Client: One phenylalanine, set in a loop, is the only aromatic residue at this site on chorismate mutase. What makes a minibinder suit the surface around it?

Target: MPDDIGVISMVTKAVRGAIKVEDNRAMLIQEASIRLMKELITRNSIAEMDVVSIIFSITKDLTRLNPATSLRSIGFHEIPLFCVQEAFIEGQHSRIIRVLLTFNADEEKTPQPVYLNGAEILRPDLTA

Starting binder: QRRRRSRLSREERRRERRRYLIRRMAYELLKNIREDGDYSEEDRRSAMRFAREMLEEEAEEEQ

Structure prediction before any mutation:
């Protein structure tokens, strides 16, 4: 029974991440998006073929580049990529890219979230 | 033994595909550094360093 591994081991999982961008400039938005995705795929051992969908959100003060468009030029040609504007709430943190990455993985995999470059403040519970 | 070797080959192939994606990320960043004048010299250096680090990390894993 355990030897039928290809049939019973794959399930759909999701992982979140976020990164703060230093300034509203296209190059900085692209670099931050790439840094976030690189860390997500390496920490979670994700290959391109495992990915089901990628949803970004950006705060309204990031206007110079769409992370989804930037990522499309690198790969992920056959999956949904989507970017939404984060709802504006007064007092909310500025210049944040968030991502929800949905992927197929072994049932035993525990998704490892990624918070970079100041976005750790969004999850203070992960640093306690 | 063939099952064990096949499984390791699958894991190595997945790792190779992940490395390929990371290399493409680095090359796209380098391309945009060259083509756009809207970035400061400091931002260009930072992005170049990050791209170089990605490529060096992947080269070490291939060995």

Consultant: The structures and binding effects discussed here all come from computation, not measurement. The binder's first helix lies along the target's Ile34, Ile41 and that phenylalanine, Phe76. Its second faces the target's Glu31, Arg35 and Lys38.

Client: What happens with arginine 14 to glutamine, leucine 29 to valine and phenylalanine 50 to leucine?

Consultant: The binder's Arg14 contacts the target's Ser45, Met49 and Asp50, while Leu29 and Phe50 both rest against target Glu31 and Ile34. The variant is predicted to bind far worse, with no reliable placement. Losing the salt bridge to Asp50 may matter, but the edits cannot be separated.

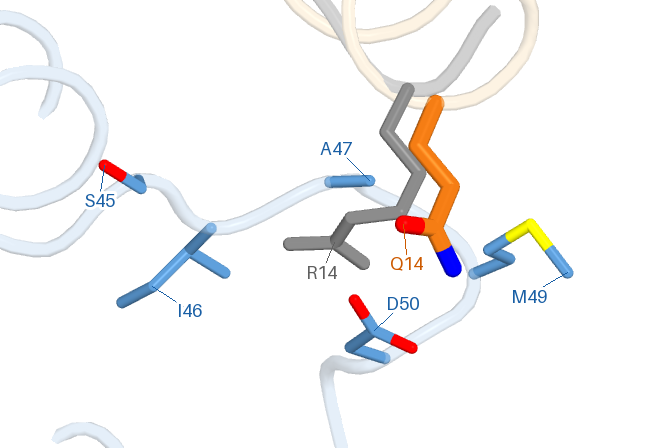
Arginine 14 to glutamine near Ser45, Met49 and Asp50, with the old side chain gray, the new orange and target residues blue. In every panel, a dashed line is a polar contact in that particular model; the text counts only contacts that most of the models share.

Client: And glutamate 16 to arginine, leucine 21 to tryptophan and arginine 24 to lysine?

Consultant: Glu16 has no lasting contact, Leu21 touches target Ile41 and Phe76, and Arg24 hydrogen-bonds to the target backbone at Ser73 and Ile74. Predicted binding is unchanged. Trp21 reaches further, including target Val51 and Ile79, while Lys24 only leans on Ile74, so gains and losses may cancel. The starting design stays.

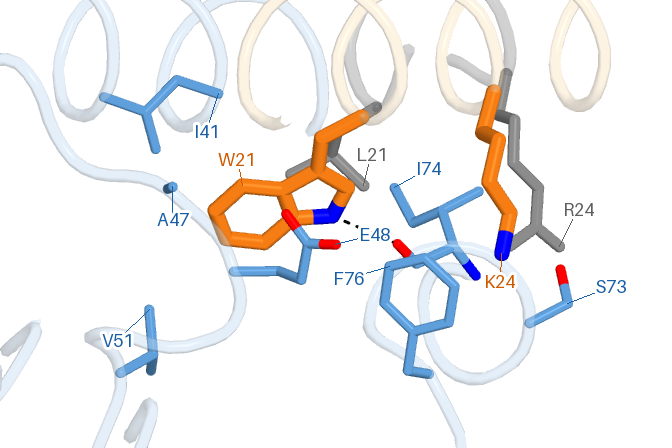
Leucine 21 to tryptophan and arginine 24 to lysine, near target Ile41, Ile74 and Phe76.

Client: What about arginine 18 to alanine, glutamate 28 to histidine and phenylalanine 50 to leucine?

Consultant: Arg18 lies against target Ile41, Ser45 and Ile46, Glu28 hydrogen-bonds to target Ser73, and Phe50 covers target Glu31, Ile34 and Arg35. The combination is computed to be favorable and becomes the best design so far. Ala18 touches Ser45, His28 meets target Ile74 and Gly75, and Leu50 keeps the phenylalanine's partners. The binder's Arg10 and Arg14 gain salt bridges to target Asp106, suggesting that the helix settles differently.

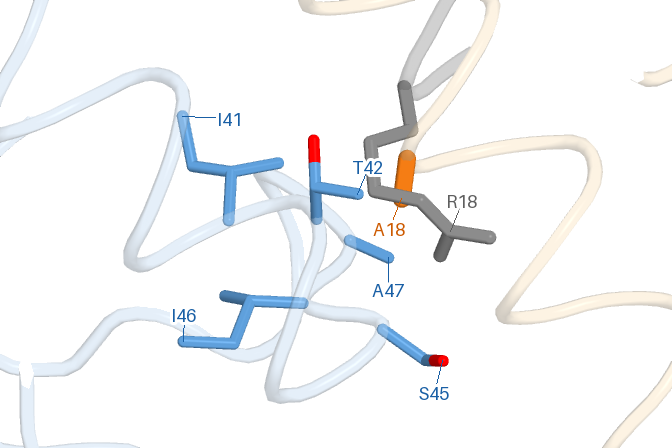
Arginine 18 to alanine, near target Ile41, Ser45 and Ile46.

Client: Does glutamate 57 to aspartate matter?

Consultant: Glu57 pairs with target Lys38, close to the like-charged Glu39. Predicted binding stays level, and the edit is not kept. Aspartate still reaches Lys38, so either acid seems adequate.

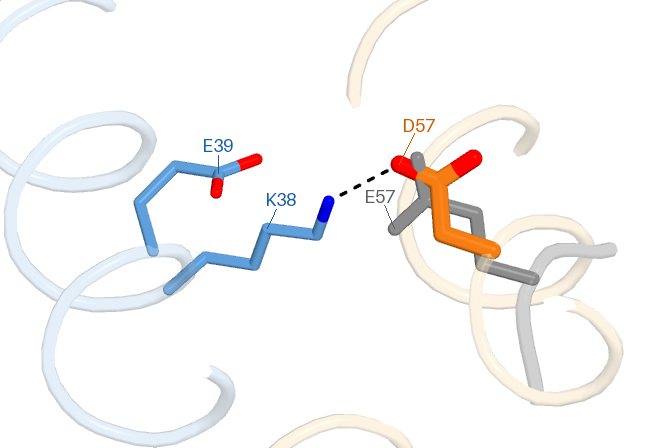
Glutamate 57 to aspartate, beside target Lys38 and Glu39.

Client: How does arginine 17 to phenylalanine fare?

Consultant: Arg17 rests on target Ala47 and Met49. This edit alone is predicted to impair binding severely, leaving no dependable pose. A rigid ring may fit poorly where a flexible, polar-tipped chain can lie along the surface.

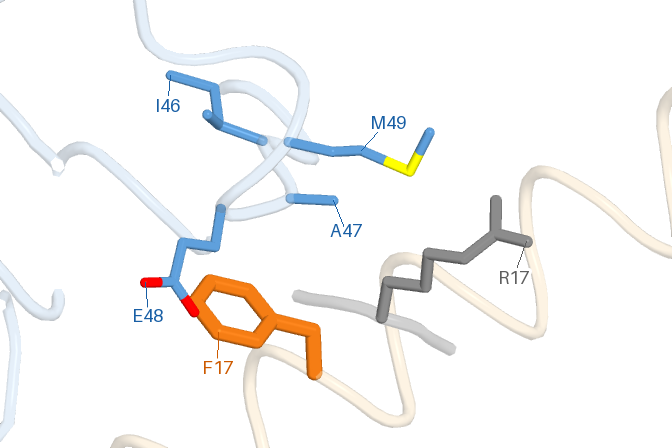
Arginine 17 to phenylalanine, near target Ala47 and Met49.

Client: And serine 46 to arginine?

Consultant: The binder's Ser46 hydrogen-bonds to target Glu31. Predicted binding is improved, making this the best design so far. Arg46 forms salt bridges with target Glu22 and Glu31 and lies against Leu28. Its length and positive charge probably let it serve acids that serine cannot span.

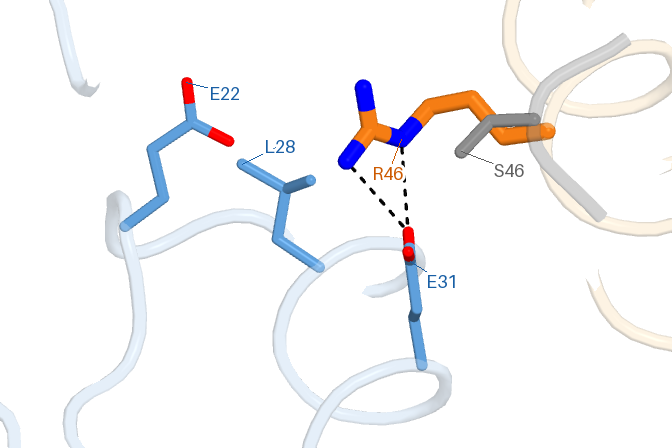
Serine 46 to arginine, among target Glu22, Leu28 and Glu31.

Client: Take arginine 3 to leucine, arginine 15 to alanine and glutamate 57 to aspartate.

Consultant: Arg3 grazes target Ile5, Arg15 grazes target Ser45, and Glu57 pairs with target Lys38. The computed effect is neutral, so none is adopted. Leu3 makes no lasting contact and Asp57 keeps the salt bridge, so little of substance seems to change.

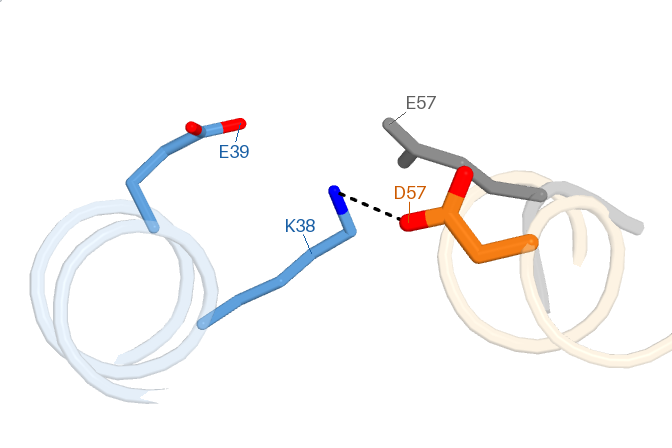
Glutamate 57 to aspartate, with target Lys38 and Glu39.

Client: What of arginine 15 to asparagine, alanine 18 to phenylalanine and leucine 50 to lysine?

Consultant: Arg15 and Ala18 sit by target Ser45, and Leu50 covers target Glu31, Ile34 and Arg35. Predicted binding is sharply reduced, and no trustworthy pose emerges. The ring might crowd Ser45, or lysine might put an unwelcome charge beside Ile34 and Arg35.

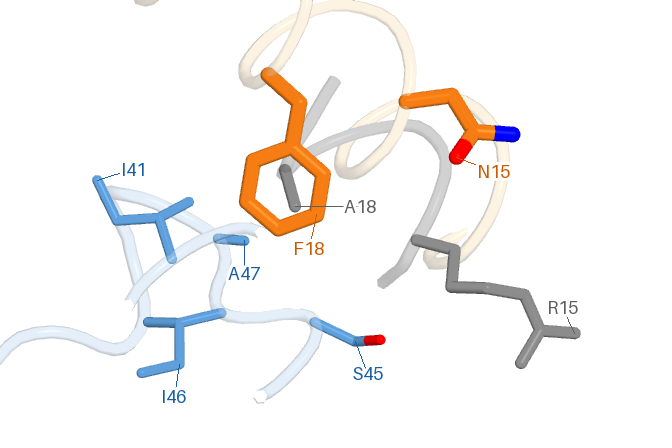
Alanine 18 to phenylalanine and arginine 15 to asparagine, near target Ile41 and Ser45.

Client: Suppose we take serine 6 to phenylalanine, arginine 14 to leucine and leucine 50 to isoleucine.

Consultant: Ser6 has no lasting partner, Arg14 bridges target Asp50 and Asp106, and Leu50 rests on target Glu31, Ile34 and Arg35. The variant is predicted to bind worse. Leu14 cannot form salt bridges, and Ile50 keeps only Glu31. Either loss could be responsible.

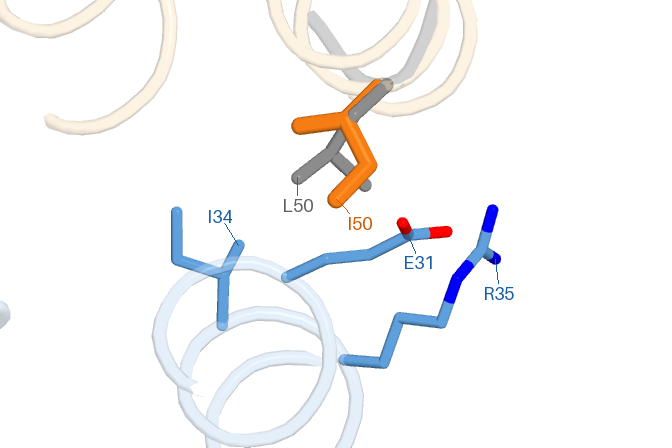
Leucine 50 to isoleucine, near target Glu31, Ile34 and Arg35.

Client: And arginine 17 to glutamine, tyrosine 39 to alanine and glutamate 53 to methionine?

Consultant: Arg17 touches target Ala47 and Met49, Tyr39 brushes target Met27 and Gln30, and Glu53 pairs with target Arg35. Predicted binding is essentially unchanged, so nothing carries forward. Gln17 retains Ala47, Ala39 loses contact and Met53 only skims Arg35. Neither the charge at 17 nor that salt bridge appears essential.

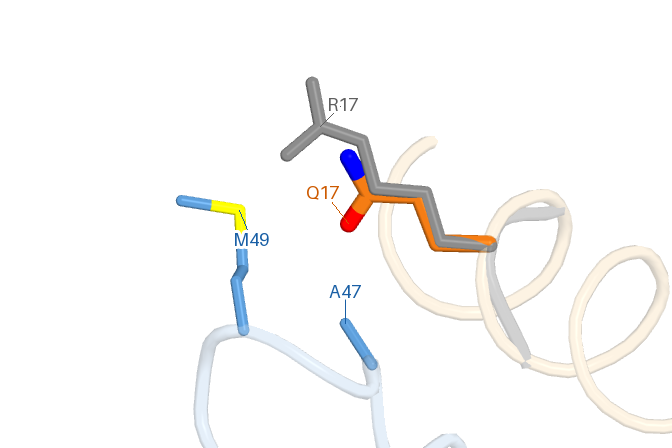
Arginine 17 to glutamine, beside target Ala47 and Met49.

Client: What does isoleucine 22 to valine do?

Consultant: Ile22 sits against target Lys38, Ile41 and Thr42. The edit makes no appreciable difference to predicted binding and is dropped. Valine gives up Thr42 but holds the other partners, which apparently suffices.

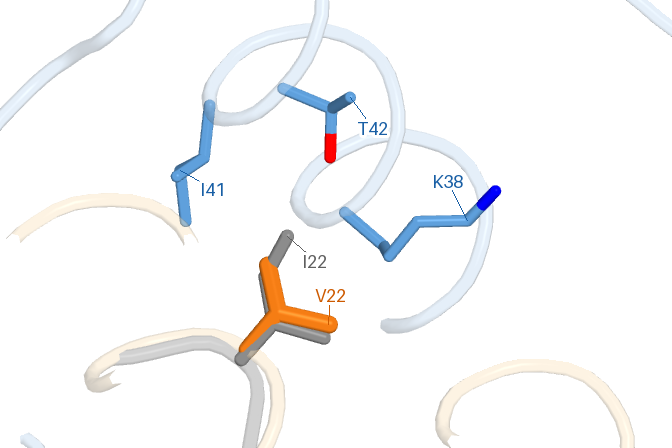
Isoleucine 22 to valine, against target Lys38, Ile41 and Thr42.

Client: How about arginine 17 to glutamate, leucine 21 to glutamate and leucine 29 to lysine?

Consultant: Arg17 lies on target Ala47 and Met49, Leu21 on target Ile41, Glu48 and Phe76, and Leu29 on target Ile34. Together the edits are computed to be highly unfavorable, with no settled placement. Charges replacing leucines on a hydrophobic surface are a plausible cause, as is repulsion from Glu48.

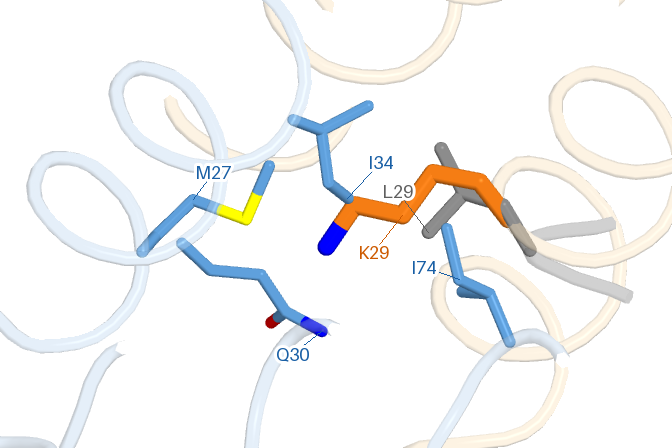
Leucine 29 to lysine, near target Gln30, Ile34 and Ile74.

Client: And alanine 18 to leucine, isoleucine 22 to leucine and glutamate 53 to aspartate?

Consultant: Ala18 touches target Ser45, Ile22 touches target Lys38, Ile41 and Thr42, and Glu53 pairs with target Arg35. Predicted binding is greatly reduced. Leu18 moves onto Ile41 and Thr42, Leu22 keeps only Lys38, and Asp53 retains its bridge. The binder's Arg14 loses target Asp106 and its Asn32 loses target Ser73, hinting that the whole helix is displaced.

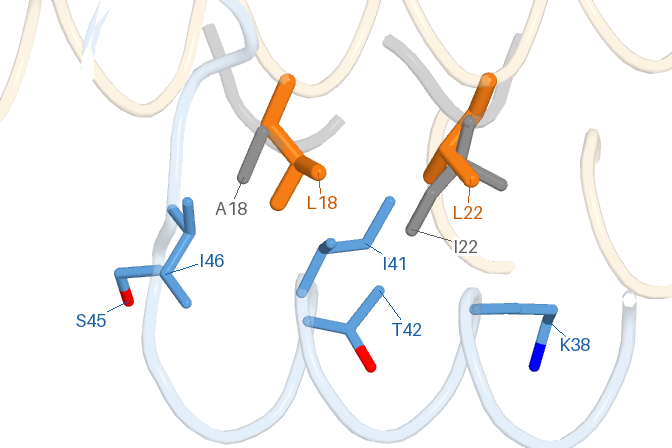
Alanine 18 to leucine and isoleucine 22 to leucine, near target Lys38, Ile41 and Thr42.

Client: What about leucine 50 to asparagine?

Consultant: Leu50 spans target Glu31, Ile34 and Arg35. The edit is predicted to impair binding. Asn50 hydrogen-bonds to Glu31 but leaves the other partners, and the binder's Glu53 loses Arg35. A hydrogen bond seems a poor trade for nonpolar cover over Ile34.

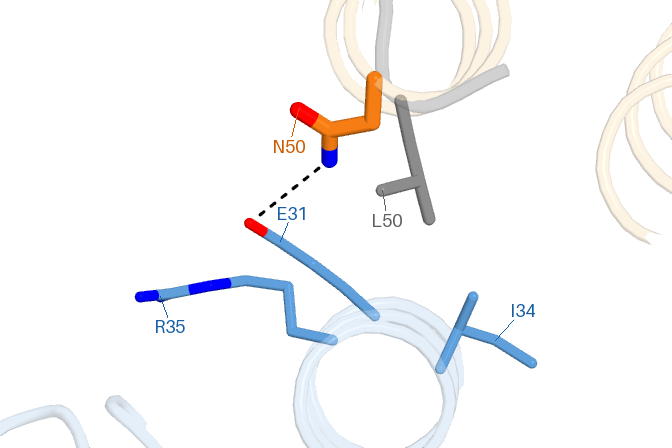
Leucine 50 to asparagine, beside target Glu31, Ile34 and Arg35.

Client: Consider arginine 3 to leucine, glutamate 56 to arginine and glutamate 58 to methionine.

Consultant: Arg3 brushes target Ile5, and neither glutamate has a lasting partner. This variant is predicted to bind better and is now the best design so far. Met58 settles against target Thr42, Leu3 grazes target Ile8, and Arg56 stays free. The methionine's contact may help, as may shedding negative charge, but neither is isolated.

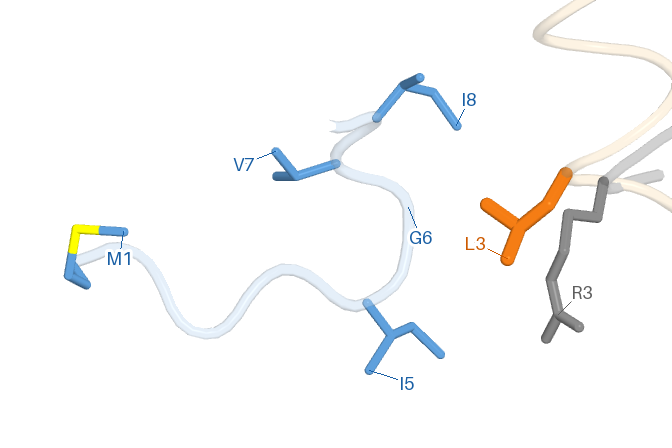
Arginine 3 to leucine, near target Ile5 and Ile8.

Client: What follows from glutamate 11 to lysine, arginine 14 to tyrosine and arginine 24 to leucine?

Consultant: Glu11 pairs with target Lys109, Arg14 with target Asp50 and Asp106, and Arg24 with target Glu48. The set is computed to be unfavorable. Lys11 has no lasting contact, and Tyr14 and Leu24 merely skim the surface. The vanished salt bridges are the likely cost.

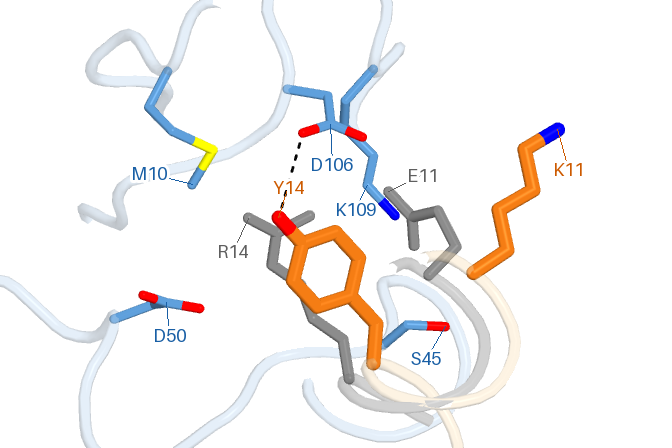
Arginine 14 to tyrosine and glutamate 11 to lysine, near target Asp50, Asp106 and Lys109.

Client: And arginine 24 to histidine, histidine 28 to tyrosine and asparagine 32 to histidine?

Consultant: Arg24 bonds to target Glu48 and the Gly75 backbone, His28 touches target Ile74 and Gly75, and Asn32 hydrogen-bonds to the target's Ser73 backbone. Predicted binding is reduced. His24 makes only glancing contact, Tyr28 keeps just Ile74, and His32 touches Ser73 without bonding. The rings seem to miss the polar partners along this stretch.

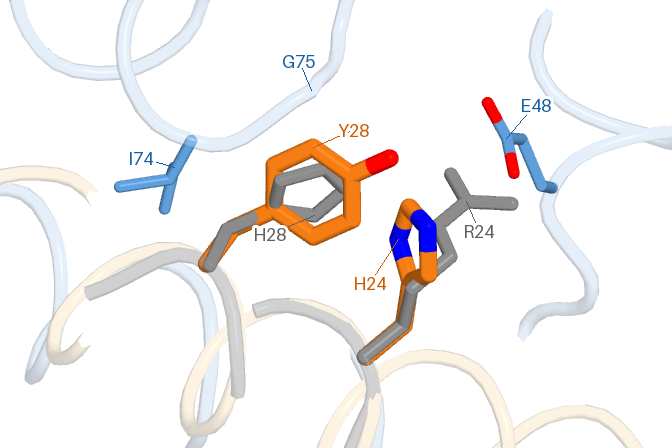
Histidine 28 to tyrosine and arginine 24 to histidine, near target Glu48, Ile74 and Gly75.

Client: How do arginine 15 to isoleucine, aspartate 43 to asparagine and alanine 47 to arginine fare?

Consultant: Arg15 grazes target Ser45, Asp43 pairs with target Arg25, and both Asp43 and Ala47 touch target Met27. The variant is predicted to bind much worse. Asn43 loses the bridge, although the binder's Glu42 takes it up, and Arg47 hydrogen-bonds to target Gln30. The binder's Met58 leaves target Thr42, so the bulkier arginine may shift the second helix. The contacts do not fully explain so large a drop.

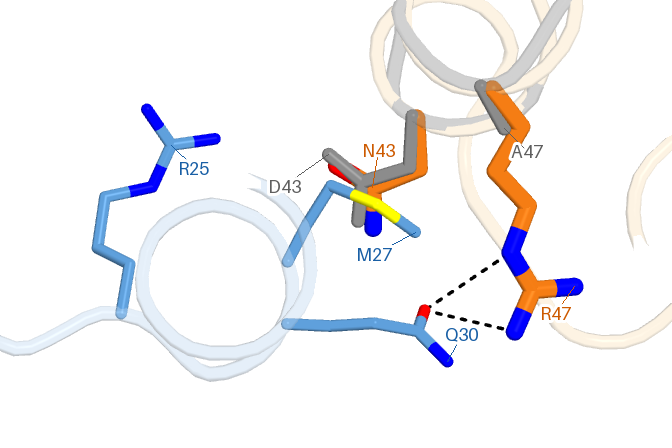
Aspartate 43 to asparagine and alanine 47 to arginine, near target Arg25, Met27 and Gln30.

Client: And glutamate 53 to glutamine?

Consultant: Glu53 forms a salt bridge with target Arg35. Predicted binding holds steady, and the edit is not retained. Gln53 hydrogen-bonds to the same arginine, again suggesting that this charge is dispensable.

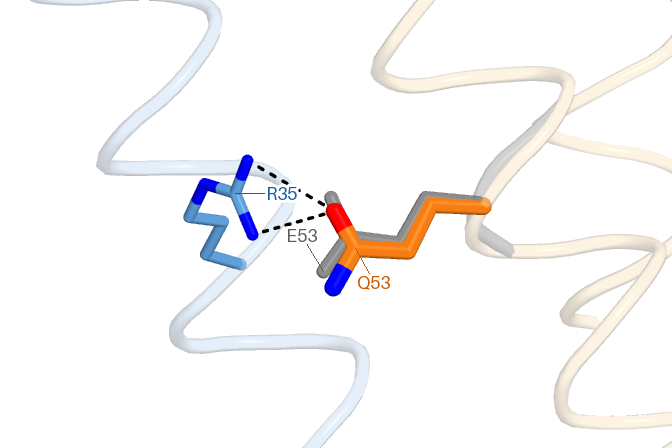
Glutamate 53 to glutamine, beside target Arg35.

Client: Which design comes out best overall?

Consultant: The one carrying Leu3, Ala18, His28, Arg46, Leu50, Arg56 and Met58. It is predicted to bind far better than the start, with a confidently modelled interface.

Final binder: QRLRRSRLSREERRRERARYLIRRMAYHLLKNIREDGDYSEEDRRRAMRLAREMLREMAEEEQ

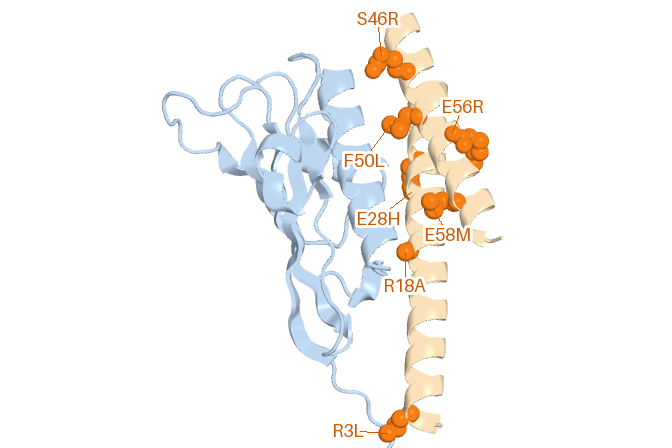
The final complex, with the target pale blue, the binder pale orange and side chains that differ from the start as orange spheres.

Client: So what does this target want from a binder?

Consultant: The predictions favor a hydrophobic center ringed by matched charges. Binder Leu21, Ile22 and Met25 cover the target's Ile34, Ile41, Ile74 and Phe76, with valine tolerated at 22. Position 50 favors a nonpolar side chain that reaches Ile34, as leucine does.

Around that center, the clearest gain is arginine at binder position 46, facing target Glu22 and Glu31. Arginine also appears suited to 14, facing target Asp50 and Asp106, and to 24, facing target Glu48. Alanine at 18 and 47, histidine at 28, aspartate at 43 and methionine at 58 belong to the favored design, though their effects are not isolated. Position 53 is permissive, and 57 takes either acid.

The predictions argue against phenylalanine at 17 and asparagine at 50. Less certainly, since these edits come in groups, they discourage large hydrophobic residues at 18, charges at 21 and 29, and removing the positive charge at 14 or 24.